Biochemist: A leucine on one helix of the target, a bacterial Apea-like HEPN domain-containing protein, lies among several side chains of our 66-residue minibinder.

The target is: MKLTARIDKDCRCLDRYFHKLYVLLQEALSEDNAAPLEAHDNDADESQATYHRISHLIKPDMLMNIYSLVDFWMNEICEYHRKQKQLSLGSKDIKGDNELHARHKYLTAYAGLNLGNVQASYERLDELRRVRNTFTHGGGHVPSNKEAEFSAIDGIVLSGSLIGIKDSFIWSALEHAKKYLQAAARA

The starting binder is: MKYTPKEIDFLQFLMDILPSEPAFEENKEELLEKFGITEEEAEKILKNPAVRRSYERTKRRVERRQ

Structural biologist: That is target Leu29. Every structure and binding outcome here is predicted, not measured.

Biochemist: How do the binder swaps D9E and M15Y change affinity?

Structural biologist: They probably lower it. Binder Asp9 forms a salt bridge with target Lys59 and hydrogen-bonds to the Asp167 backbone, while binder Met15 rests against target Leu29 and His52. Either larger replacement might fit badly, but the mutant has no reliable placement to inspect.

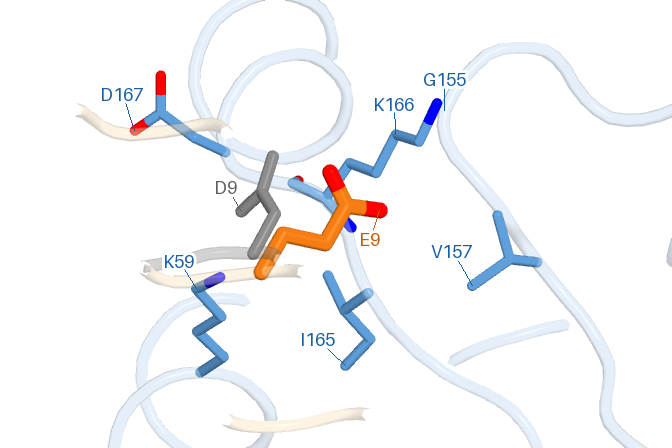
D9E overlaid on the earlier pose near target Lys59 and Asp167, with the old side chain gray, the new orange and target residues blue. In every panel, a dashed line is a polar contact in that particular model; the text counts only contacts that most of the models share.

Biochemist: Would L11W with N48M disrupt binding?

Structural biologist: No, predicted binding improves, making this the current lead. In the binder's first helix, Trp11 keeps leucine's contact with target Leu29. In a loop, Met48 trades a hydrogen bond to that residue's backbone for packing against Leu29 and Asn33. Either may bury more surface.

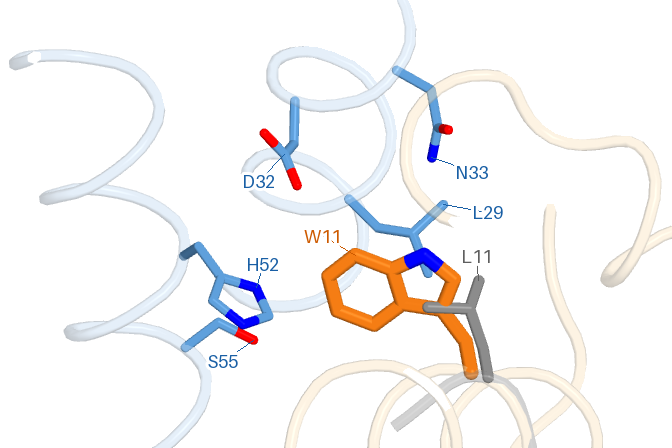
L11W near target Leu29, His52 and Ser55.

Biochemist: Any binding penalty from I8L with D9E?

Structural biologist: Yes, a large predicted one, with no trustworthy pose. In the current lead, binder Ile8 leans on target Leu25 and Asp9 pairs with target Lys59. Both mutants carrying D9E fare badly, so the extra methylene may spoil the polar geometry, though it never appears alone.

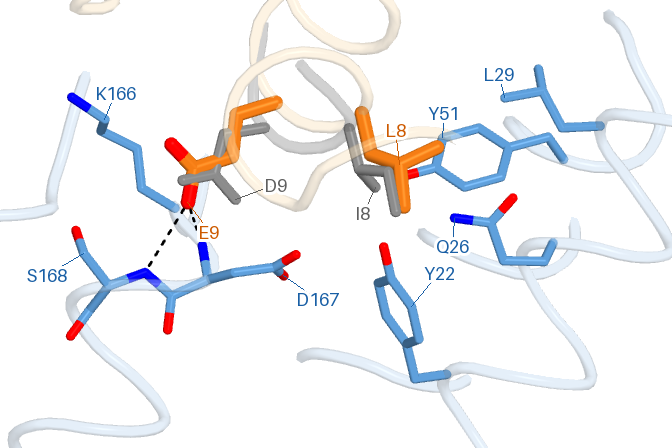
D9E and I8L near target Tyr22, Leu29 and Asp167.

Biochemist: Is the F35L and A50I mutant going to bind worse?

Structural biologist: Yes, far worse by prediction, and its docking is uncertain. Binder Phe35, in the second helix, covers target Val157 and Lys166; Ala50, in the fourth, meets target Asp32. Losing the ring or setting a branched hydrocarbon beside an acid could be responsible.

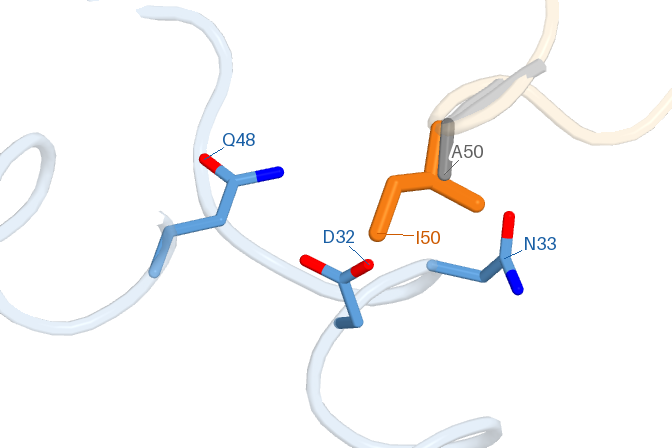
A50I overlaid on the earlier pose near target Asp32, Asn33 and Gln48.

Biochemist: Label D16F with A50H as gain, loss or neutral.

Structural biologist: A predicted gain, and both carry forward. Binder Asp16 touches only target His56, whereas Phe16 spreads across His52, Ser55 and His56, a surface that plausibly suits an aromatic ring. Binder His50 adds a backbone hydrogen bond to target Asp32 and reaches Ala35 and Gln48. The credit can't be divided.

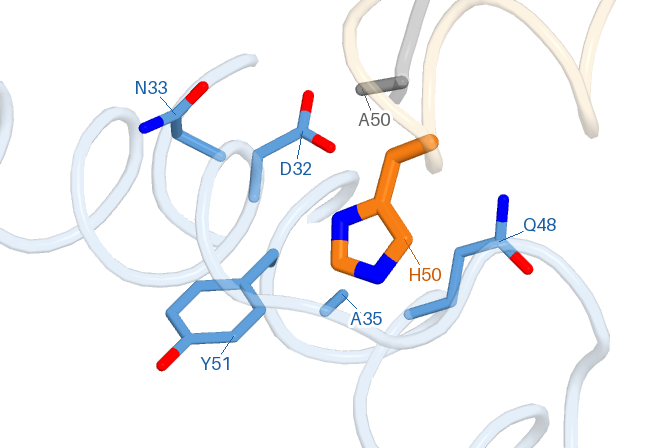
A50H near target Asp32, Ala35 and Gln48.

Biochemist: What do K2Q and P49Q do to affinity?

Structural biologist: They probably lower it sharply, and no dependable pose emerges. Binder Lys2 hydrogen-bonds to target Gln26 through its backbone, which glutamine could also do. Binder Pro49 nestles against target Asp32, Asn33, Ala35 and Leu37, so I suspect the loss of its rigid ring.

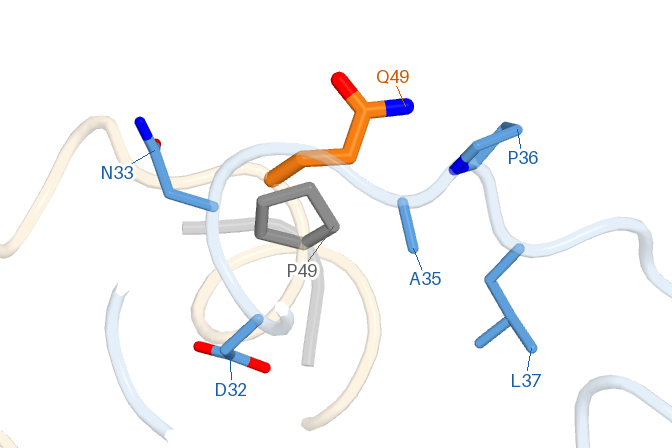
P49Q near target Asp32, Asn33, Ala35 and Leu37.

Biochemist: Would P5A with E7I disrupt binding?

Structural biologist: Yes, severely in the prediction, leaving the placement unresolved. Binder Pro5 sits against target Asp167, while Glu7 only grazes target Leu29. Proline may help set up the first helix, but these contacts don't identify the cause.

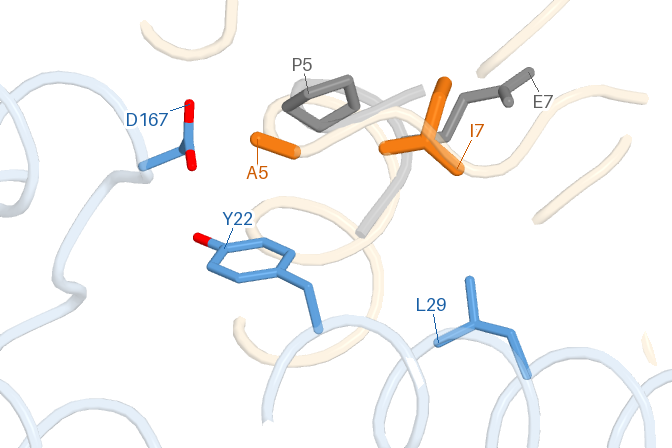
P5A and E7I overlaid on the earlier pose near target Tyr22, Leu29 and Asp167.

Biochemist: Any penalty from K2Y with M48Y?

Structural biologist: None predicted, and no bonus either, so the current lead stays. Binder Tyr2 merely brushes target Gln26, without the hydrogen bond, and Tyr48 gives up methionine's contacts with target Asp32 and Asn33. Those interactions seem dispensable.

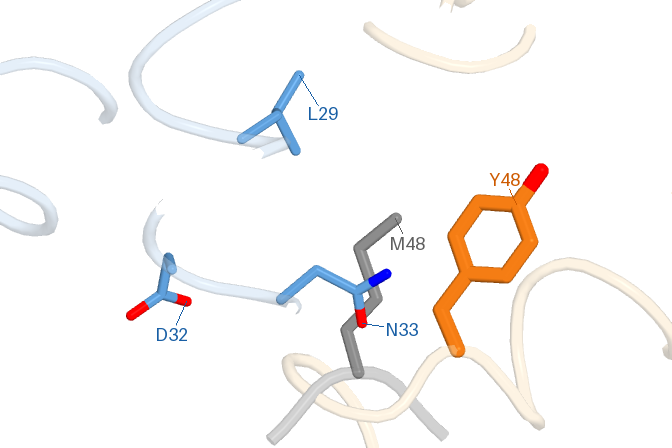
M48Y near target Leu29, Asp32 and Asn33.

Biochemist: Will the M48A and P49A mutant bind worse?

Structural biologist: Yes, it's expected to. Binder Ala48 still reaches target Asp32 and Asn33, but Ala49 retains only a faint touch on Asp32, and neighboring His50 loses its packing there. That again suggests proline matters, without isolating it.

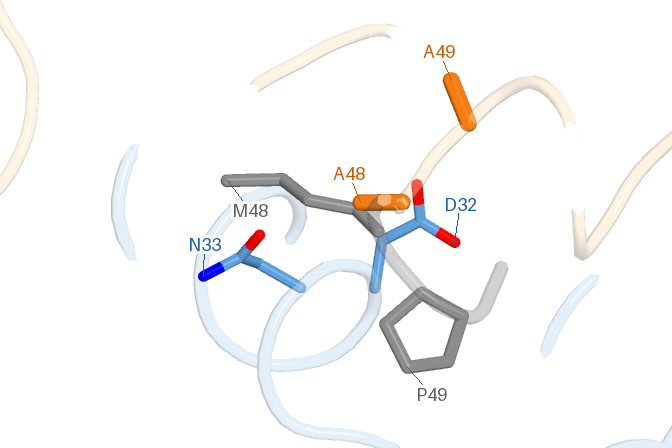
P49A and M48A near target Asp32 and Asn33, with the old binder overlaid on the new pose.

Biochemist: Gain, loss or neutral for M48N with K59R?

Structural biologist: A computed gain, giving a new current lead. The restored binder Asn48 hydrogen-bonds to the backbone of target Leu29 again. The pose shifts, binder His50 bonds to the target Ala28 backbone, and binder Phe13 meets target Ser159. Binder position 59 has no lasting contact with either side chain, so any effect there is probably indirect.

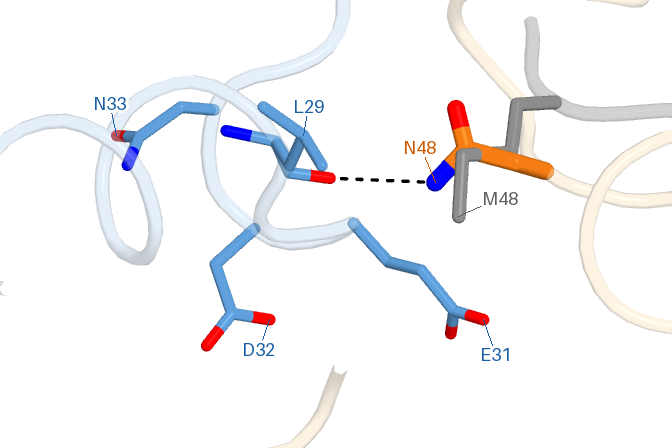
M48N near target Leu29, Glu31 and Asn33.

Biochemist: How does affinity respond to K2I with R57T?

Structural biologist: It probably falls. Binder position 2 skims target Gln26 either way. Binder Arg57, on the fourth helix, forms a salt bridge with target Asp41 that short, neutral threonine loses, which is the likelier explanation.

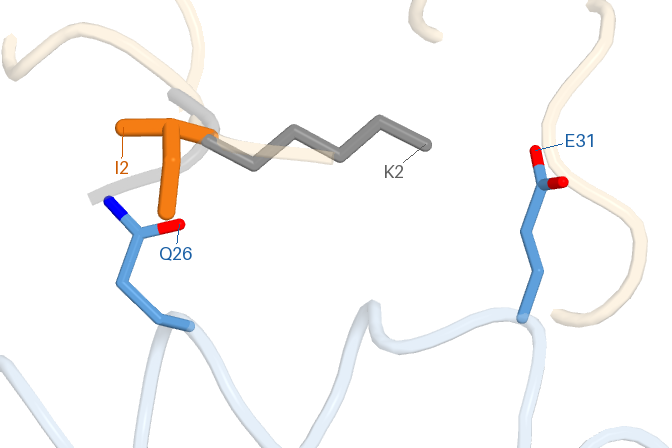
K2I near target Gln26 and Glu31.

Biochemist: Would Q12L with R57K disrupt binding?

Structural biologist: Yes, modelled binding weakens. In the first helix, binder Leu12 exchanges glutamine's hydrogen bonds to target Lys59 and the Ser55 backbone for packing against both and Leu25. Binder Lys57 keeps the bridge to target Asp41. The contacts don't settle which swap costs more.

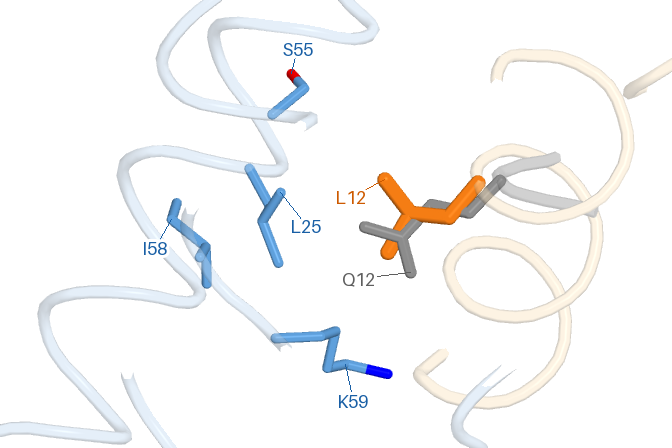
Q12L near target Leu25, Ser55 and Lys59.

Biochemist: Is there a penalty for Q12M with I17V?

Structural biologist: Yes, a predicted penalty. Binder Met12 lies against target Leu25 and Lys59 without glutamine's hydrogen bonds. The smaller binder Val17 keeps target Ser159 and Leu162 but trades Gly164 for Ile163. Either change could loosen the fit.

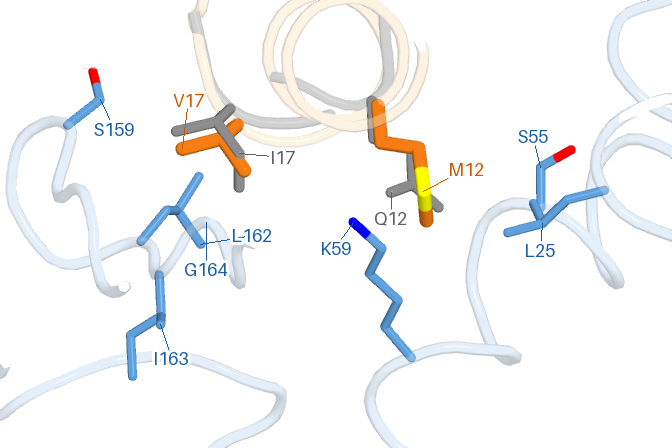
I17V and Q12M near target Leu25, Lys59, Ser159 and Leu162.

Biochemist: Is the Y3L and H50E mutant going to bind worse?

Structural biologist: Yes, much worse by prediction, with no credible pose. Binder Tyr3 contacts target Leu29 and bonds through its backbone to Gln26. Binder His50 hydrogen-bonds to the backbone at target Ala28 and Ser30. Glutamate can't donate such bonds and might be repelled by target Glu31 and Asp32, though losing tyrosine could also matter.

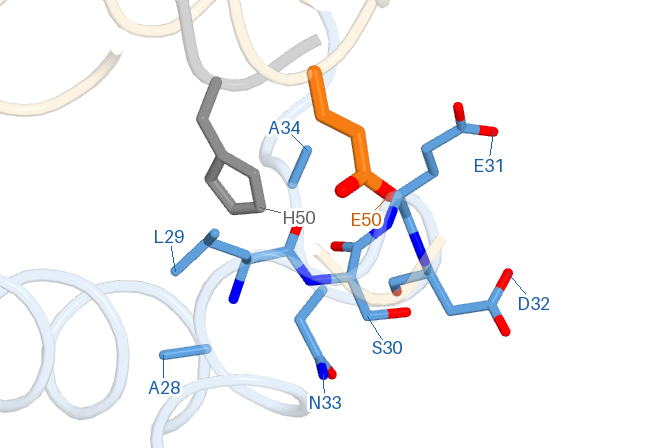
H50E overlaid on the earlier pose near target Ala28, Ser30, Glu31 and Asp32.

Biochemist: Label W11L with Q12L as gain, loss or neutral.

Structural biologist: A predicted gain, and both are kept. Binder Leu11 holds target Leu29 while releasing Ser55. Leu12 gives up glutamine's hydrogen bonds and now touches target Leu29 as well as Leu25, Ser55 and Lys59. Binder Met15 regains its Leu29 contact, although Asn48 loses its hydrogen bond. Since Q12L fared worse alongside Trp11 and Lys57, its value may depend on context, perhaps the room left by a smaller neighbor.

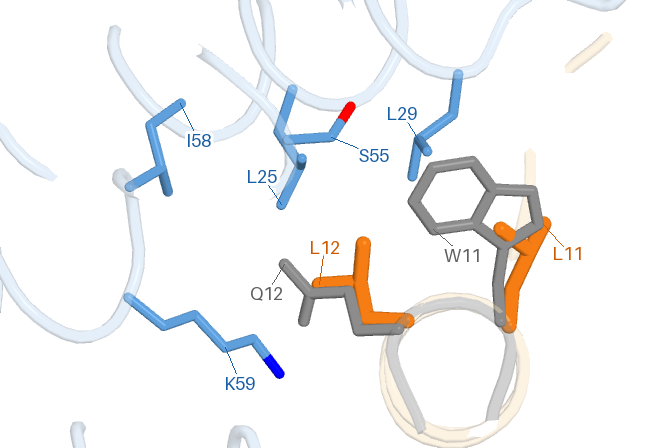
Q12L and W11L near target Leu25, Leu29, Ser55 and Lys59.

Biochemist: Which design is best overall?

Structural biologist: That one, with a confident interface and far better predicted binding than the start. Its net swaps are Q12L, D16F, A50H and K59R.

Its sequence is: MKYTPKEIDFLLFLMFILPSEPAFEENKEELLEKFGITEEEAEKILKNPHVRRSYERTRRRVERRQ

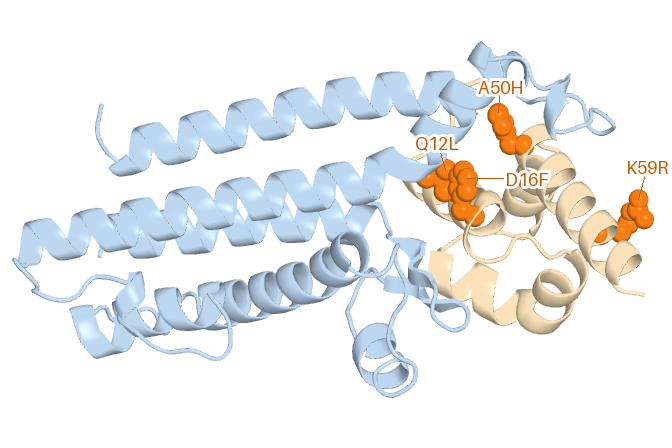
The final complex, target pale blue and binder pale orange, with side chains that differ from the start as orange spheres.

Biochemist: So what does this target want?

Structural biologist: The predictions favor hydrophobic binder residues at 8, 11, 12 and 15 around target Leu29, with Ile8 and Leu12 also covering Leu25. They favor binder Phe16 against target His52 and His56, and Phe13, Ile17 and Phe35 on the strands around target Val157 and Leu162. On the polar side, they favor binder Asp9 opposite target Lys59, His50 beside the target Ser30 backbone, and Arg57 opposite target Asp41.

Binder positions 2 and 48 look comparatively tolerant. Since the swaps come in pairs, the cautions are inferences: avoid lengthening Asp9, replacing Tyr3, Pro5 or Pro49, shrinking Phe35, putting an acid or branched hydrocarbon at 50, or removing the positive charge at 57.